The target is a small DUF465 domain-containing protein from Microvirga, and the sequence used here may represent just one of its domains. The site consists of two helical stretches and the short loop between them, where charged side chains lie alongside nonpolar ones.

Target sequence: MPKSPIAQQRHHSPGFYSTIREVLHTLGNIDFQNEFDLDRVDKGVPDEELKQYIKQQIRAAHQRKRQSYVDLLHELRKQRAHQSFAA

The binder is an antibody Fv with a heavy chain (HC) and a light chain (LC), each numbered sequentially.

Starting design: VH: EVQLVQSGAEVKKPGESLKISCKGSGYSSPFYYFGWVRQMPGKGLEWMGFILLFAGVTNYAPSFQGQVTISADKSISTAYLQWSSLKASDTAMYYCARIPFLPSEDDNDSWGQGTLVTVSS VL: DIQMTQSPSSLSASVGDRVTITCRASQSISSYLAWYQQKPGKAPKLLIYAASSLESGVPSRFSGSGSGTDFTLTISSLQPEDFATYYCQQMYSRTWTFGQGTKVEIK

A model of the two together, with the target as the first chain:
Amino acid sequence: MPKSPIAQQRHHSPGFYSTIREVLHTLGNIDFQNEFDLDRVDKGVPDEELKQYIKQQIRAAHQRKRQSYVDLLHELRKQRAHQSFAA
Amino acid sequence: EVQLVQSGAEVKKPGESLKISCKGSGYSSPFYYFGWVRQMPGKGLEWMGFILLFAGVTNYAPSFQGQVTISADKSISTAYLQWSSLKASDTAMYYCARIPFLPSEDDNDSWGQGTLVTVSS
Amino acid sequence: DIQMTQSPSSLSASVGDRVTITCRASQSISSYLAWYQQKPGKAPKLLIYAASSLESGVPSRFSGSGSGTDFTLTISSLQPEDFATYYCQQMYSRTWTFGQGTKVEIK
């Protein structure tokens, strides 16, 4: 079974909480990479208009990627609540 | 690591159209310039312009504005340089380059091998 | 457009010599300047970025200095493999421009 956060977990084993933890870790990495990328643009692109345009694009892409993991986290938490009642 | 592979040499006649390509691989960040440089026989380097693949934004040097088209296919990490009507003065070596916004020990410029375009009657 | 003027256009030097190439911008470019080496039939190779930062894998005999309008590339002890044409490039404006190049030949 693949180990990626998205593809890794489809079952109700001890790994269920590991899957939620993996998603939270991935969100942290995505946020860190976004700050790193913005800093590189600040330092490497002197033209202010172009700089702000590039940063806007980076922020928009980051929000879309982040949202997909937020939605995944919501679904995983919903499954956990369902399992508690179904048991 | 990062590799840029350009399309092969071209021999054309004046008035013909042409589209040459530059395919990139082996990089993980979309935050770089994908640019084109002309070098006429025996002459220096001339920056033509760039495209930002993730945003589709292009910028041309003034002498190349309206003379060529820079475009890209993001899905295959490929940039293009295109002429609608070639002139003999377009005879040159054309290099593509991937230039990170800020070069570093871990993120370097990459250059293609060049595409020789010869335009003669 | 920001014009970049290199001096000299060519020079002859012996192995072991200290070589200095200058580049002047028509207006301030802060430190947004790169130096490239190009050998015949090959793509340019980045040597120095941000005026003074050495690119990874480039020998330490290469160094860059300057800011504003006046910039210098120095080769502290010329080696046989350093025969090439050297270009400066400003990356301050959207319309990047190269200097005209400096050809370094062996005496």

All structures and outcomes here are computed predictions, untested by experiment. Each variant is made from the current lead, the best design so far, and compared with it.

In the starting design, HC Leu52 in CDR-H2 rests against target Ile54. The mutation Leu52→Asp is expected to reduce affinity, and it is not kept. The variant has no reliable binding pose. The likely cause is that a short, charged side chain replaces a hydrocarbon contact, and isoleucine offers a carboxylate nothing in exchange for the water it must shed.

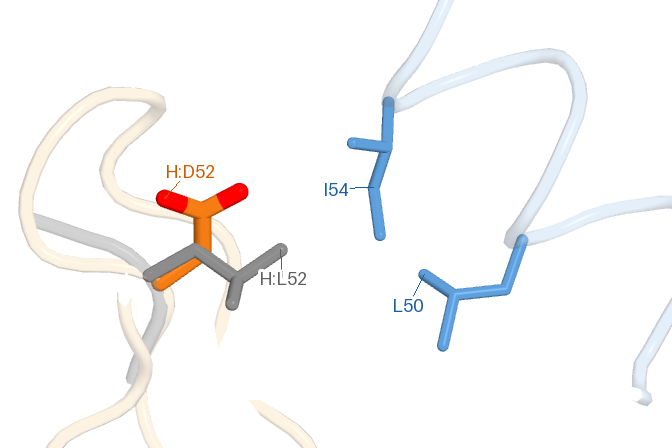
HC Leu52→Asp near target Leu50 and Ile54, with the old side chain in gray, the new one in orange and target residues in blue. Only one of the repeated predictions is pictured each time, with dashes for its possible hydrogen bonds; the text counts only contacts that most of the models share.

The next variant combines HC Ala55→Arg in CDR-H2 with LC Arg94→Lys in CDR-L3. The alanine touches target Gln57, while the light-chain arginine lies against Asp47 and Leu50 and forms salt bridges with Asp47 and Glu49. This variant is predicted to bind more weakly, so the lead stands. Its placement on the target is uncertain. A long arginine may crowd the helix, or lysine may be a poor substitute for the broad guanidinium group, but the effects cannot be separated.

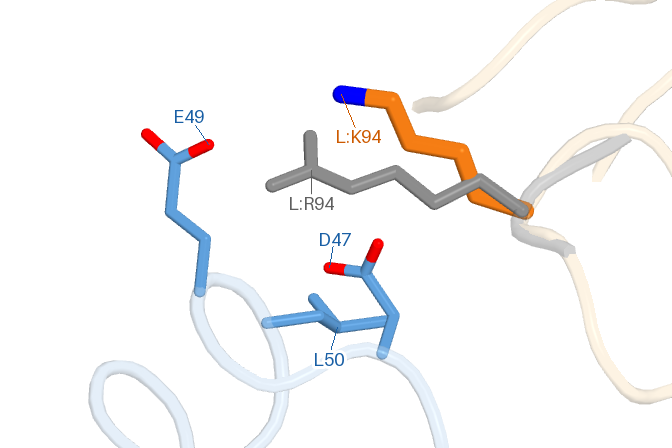
LC Arg94→Lys with target Asp47, Glu49 and Leu50.

HC Leu102, in CDR-H3, contacts target Lys43 and makes a backbone hydrogen bond to Arg40. Leu102→Glu is expected to enhance affinity, and this variant becomes the current lead. The glutamate forms a salt bridge with target Arg40. Elsewhere, HC Phe101 gains contact with Gly44, and LC Arg94 stops packing against Asp47. An acid probably suits this position better than leucine because its target neighbors are positively charged.

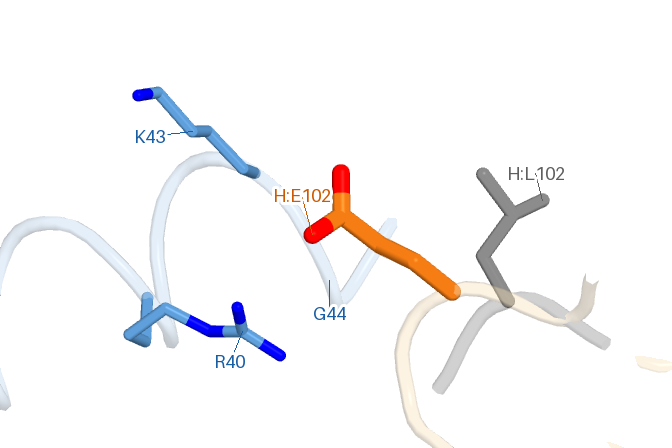
HC Leu102→Glu with target Arg40, Lys43 and Gly44.

The adjacent HC Phe101 sits against target Arg40, Val41, Gly44 and Val45, where the first helix runs into the loop. With Phe101→Arg, the design is expected to be a much weaker binder and is discarded. No dependable pose emerges. The mutation presumably brings a positive charge close to Arg40 while depriving the valines of a nonpolar partner.

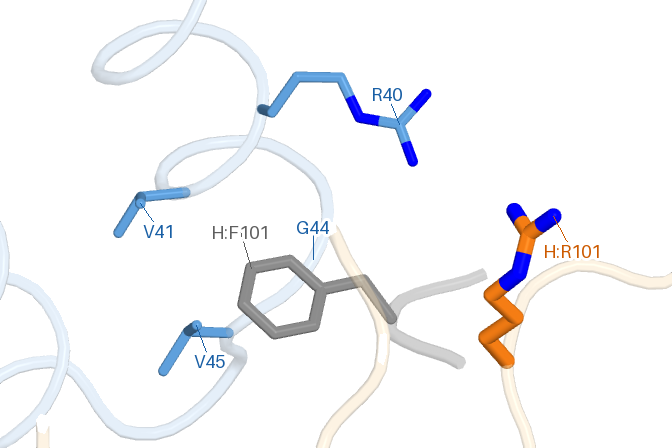
HC Phe101→Arg with target Arg40, Val41, Gly44 and Val45.

HC Phe101→Trp offers the same patch a larger aromatic ring. A sharp drop in affinity is predicted, and phenylalanine stays. The complex cannot be modelled with confidence, but the result suggests that aromatic character is insufficient: the space beside the valines may be too restricted for an indole.

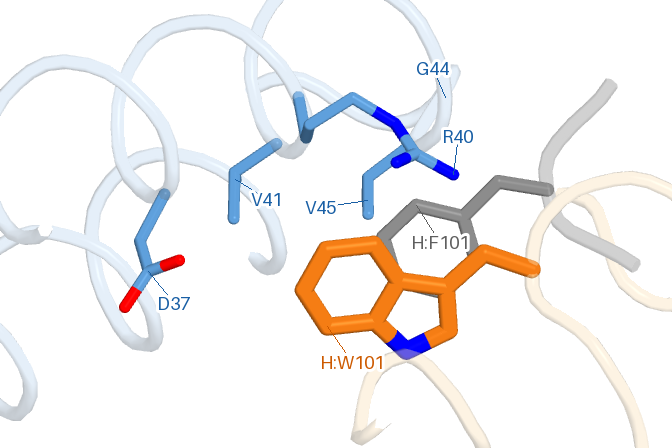
HC Phe101→Trp with target Asp37, Arg40, Val41, Gly44 and Val45.

In the current lead, LC Arg94 contacts target Leu50 and makes a backbone hydrogen bond to Asp47. The Arg94→Gln variant is predicted to bind far more weakly and is set aside. It has no well-defined pose. Glutamine can still form hydrogen bonds, but it is shorter and neutral, which probably makes it a poorer match for the acidic surroundings of Asp47 and Glu49.

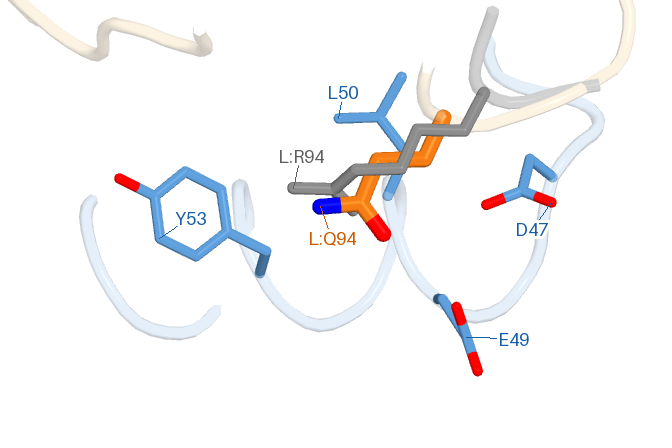
LC Arg94→Gln with target Asp47, Glu49, Leu50 and Tyr53.

Target Leu50 is also the partner of HC Phe50 in CDR-H2. Phe50→Met is expected to reduce affinity greatly, leaving the lead unchanged. The variant cannot be placed reliably. Since methionine is also hydrophobic, the loss may reflect shape, with a flexible chain failing to reproduce the firm, flat surface of a ring.

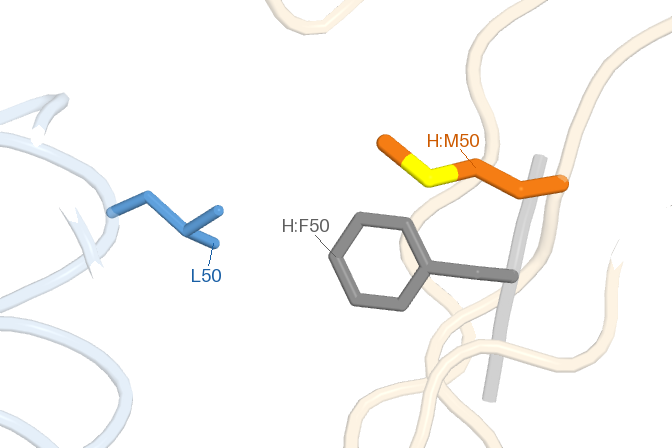
HC Phe50→Met with target Leu50.

Another variant pairs HC Phe101→Ser, at the patch around target Val41 and Val45, with LC Ser93→Asp, at a CDR-L3 position that only grazes Asp47. It is expected to be a much weaker binder, and neither mutation is retained. The binding geometry is unresolved. Serine could leave the valines uncovered, and the new aspartate could repel Asp47, so either or both may be responsible.

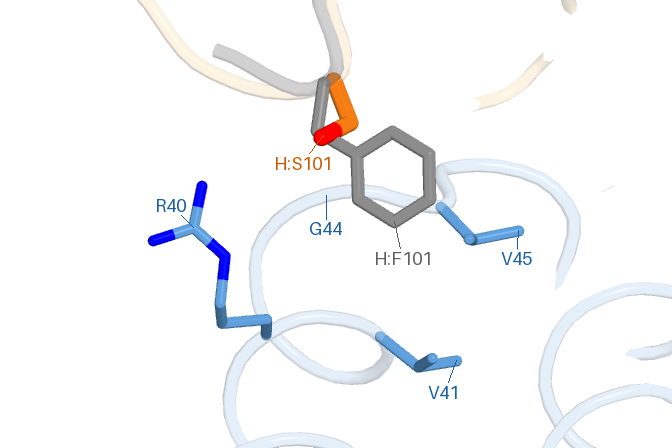
HC Phe101→Ser with target Arg40, Val41, Gly44 and Val45.

HC Phe101→Tyr adds only a hydroxyl to the ring that meets target Arg40, Val41, Gly44 and Val45. Predicted binding is far weaker, and the lead again keeps phenylalanine. No trustworthy pose is found. Together with the arginine, tryptophan and serine variants, this points to a snug, nonpolar site with little tolerance for a different size or a polar group.

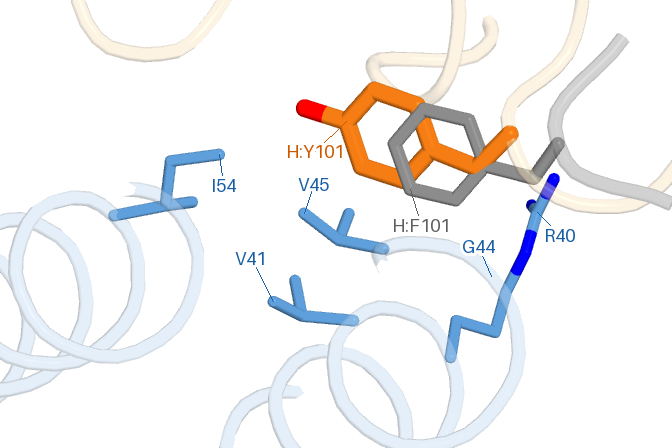
HC Phe101→Tyr with target Arg40, Val41, Gly44, Val45 and Ile54.

LC Ser93→Asn and LC Arg94→Lys are then made together. The serine brushes target Asp47, and the arginine contacts Leu50 and has the backbone hydrogen bond to Asp47. The pair is expected to reduce affinity and is dropped. Asparagine remains at the margin of Asp47, while lysine keeps the Leu50 contact and forms a salt bridge with Glu49 but lacks the hydrogen bond. Gaining an ion pair therefore does not guarantee a better prediction. Arginine may provide more than charge, although both lysine variants contain a second mutation.

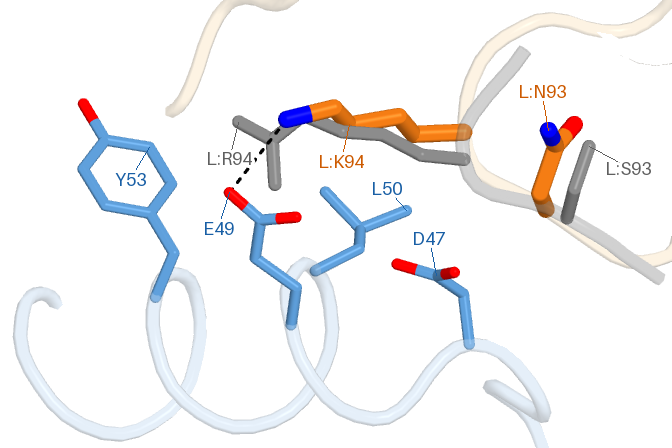
LC Ser93→Asn and LC Arg94→Lys with target Asp47, Glu49, Leu50 and Tyr53.

HC Phe50→Leu with HC Phe101→Trp alters both the ring on target Leu50 and the ring on the valine patch. This variant is predicted to bind much more weakly and is not adopted. Its pose is unreliable. Tryptophan alone already brings a large predicted loss, so little can be learned about the leucine.

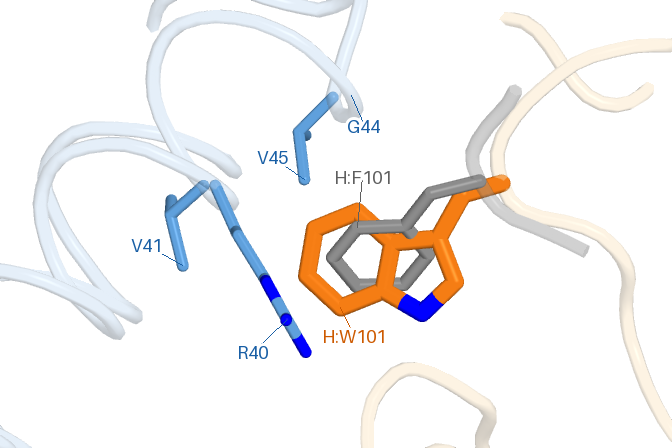
HC Phe101→Trp with target Arg40, Val41, Gly44 and Val45.

HC Tyr33 in CDR-H1 lightly contacts target Gly44 and Val45, and HC Ala55 rests on Ile58 in the current lead. Combining Tyr33→Gln with Ala55→Phe is expected to reduce affinity severely, so both original residues remain. The model gives no convincing arrangement of the complex. The tyrosine may support the neighboring loops, or position 55 may lack room for a large side chain, which would also fit the arginine tried there.

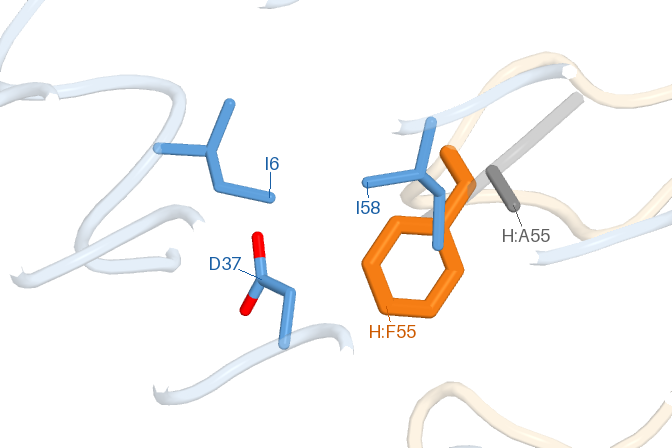
HC Ala55→Phe with target Ile6, Asp37 and Ile58.

HC Phe31, also in CDR-H1, lies along the first helix against target Phe36, Asp37 and Arg40. The Phe31→Tyr variant is predicted to bind more tightly and takes over as the current lead. Tyrosine preserves that packing and adds hydrogen bonds to target Gln33 and Asp37, although LC Arg94 loses its backbone hydrogen bond to Asp47. The hydroxyl probably helps because polar partners are within reach, whereas at HC position 101 the same group would enter largely nonpolar surroundings.

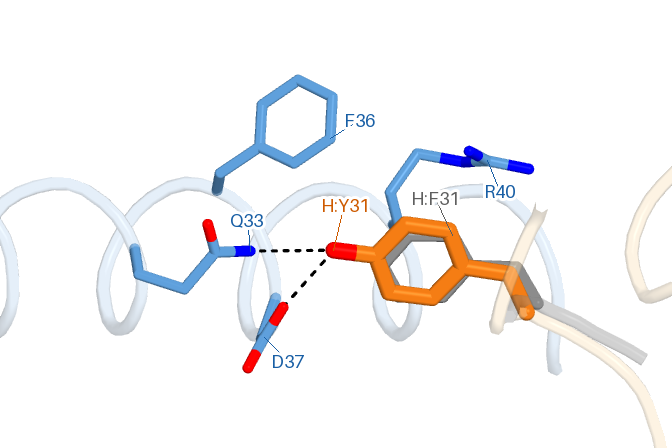
HC Phe31→Tyr with target Gln33, Phe36, Asp37 and Arg40.

The following variant joins HC Phe34→Leu in CDR-H1 to LC Tyr32→Trp in CDR-L1. The phenylalanine has no consistent contact with the target, and the tyrosine rests on Pro46. The combination is expected to enhance affinity, and both mutations pass into the new lead. Leucine likewise makes no lasting contact, while tryptophan covers target Gly44 as well as Pro46. In addition, HC Phe54 gains contact with Val41, LC Arg94 packs against Asp47 again, and the backbone of LC Tyr92 forms a hydrogen bond with that of Asp47. A broad indole plausibly suits the flat surface of glycine and proline, but the leucine could contribute by shifting the antibody loops, so neither mutation can take sole credit.

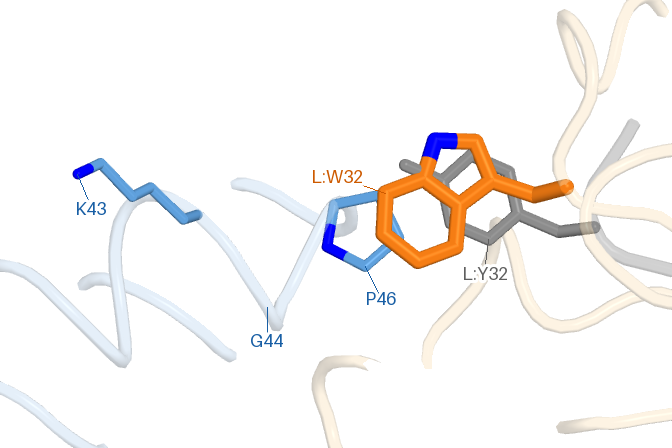
LC Tyr32→Trp with target Lys43, Gly44 and Pro46.

HC Tyr31→Gln and LC Trp32→Ile replace the ring that hydrogen-bonds to target Gln33 and Asp37 and the ring that covers Gly44 and Pro46. The result is expected to be a far weaker binder, and the lead is unchanged. No credible pose is obtained. Glutamine remains polar and isoleucine hydrophobic, but both give up a broad aromatic face, which may explain the loss without showing which position matters more.

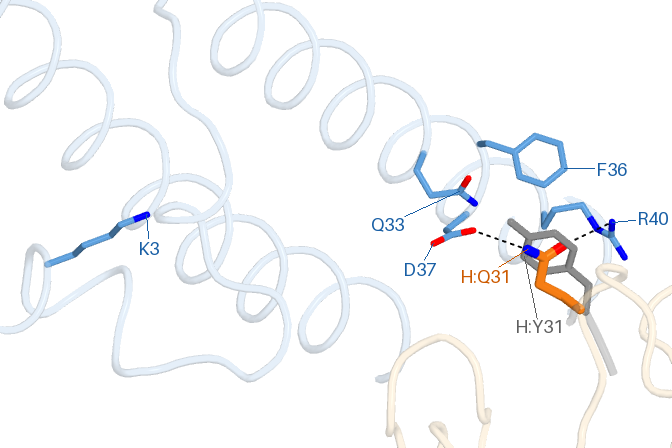
HC Tyr31→Gln with target Lys3, Gln33, Phe36, Asp37 and Arg40.

The best design overall carries HC Phe31→Tyr, HC Phe34→Leu, HC Leu102→Glu and LC Tyr32→Trp. It is predicted to bind much more tightly than the starting design, with moderate confidence in the modelled interface. The Glu102 salt bridge is not among its final contacts, so that pairing may not persist.

Final design: VH: EVQLVQSGAEVKKPGESLKISCKGSGYSSPYYYLGWVRQMPGKGLEWMGFILLFAGVTNYAPSFQGQVTISADKSISTAYLQWSSLKASDTAMYYCARIPFEPSEDDNDSWGQGTLVTVSS VL: DIQMTQSPSSLSASVGDRVTITCRASQSISSWLAWYQQKPGKAPKLLIYAASSLESGVPSRFSGSGSGTDFTLTISSLQPEDFATYYCQQMYSRTWTFGQGTKVEIK

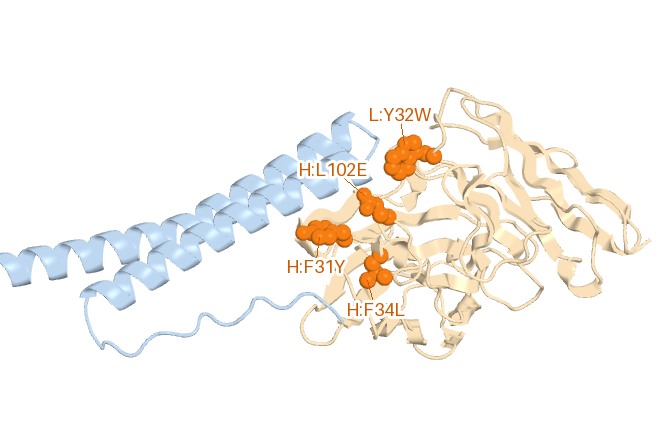
The whole final complex, with the target in pale blue, the binder in pale orange and side chains that differ from the start as orange spheres.

For this target, the predictions favor well-fitted aromatic and nonpolar side chains, with polar groups placed where they have partners. In the heavy chain, that means phenylalanine at position 101 against target Val41, Gly44 and Val45, phenylalanine at 50 against Leu50, and leucine at 52 against Ile54. HC Phe54, Ala55 and Val57 extend the packing along the second helix, and HC Tyr33 hydrogen-bonds to the backbone of Gly44. Tyrosine is preferred at HC 31, within reach of Gln33 and Asp37, and glutamate is preferred to leucine at HC 102 near Arg40.

In the light chain, the models favor arginine at position 94 beside target Asp47, Glu49 and Leu50. LC Tyr92 and Trp32 cover Pro46, with the tryptophan supported only in combination with HC Leu34. The changes to avoid are any of the tested replacements for HC Phe101, a flexible substitute for the ring at HC 50, an acid at HC 52 and loss of the charge at LC 94. Paired mutations also suggest, less firmly, avoiding bulk at HC 55 and keeping the rings at HC 31, HC 33 and LC 32.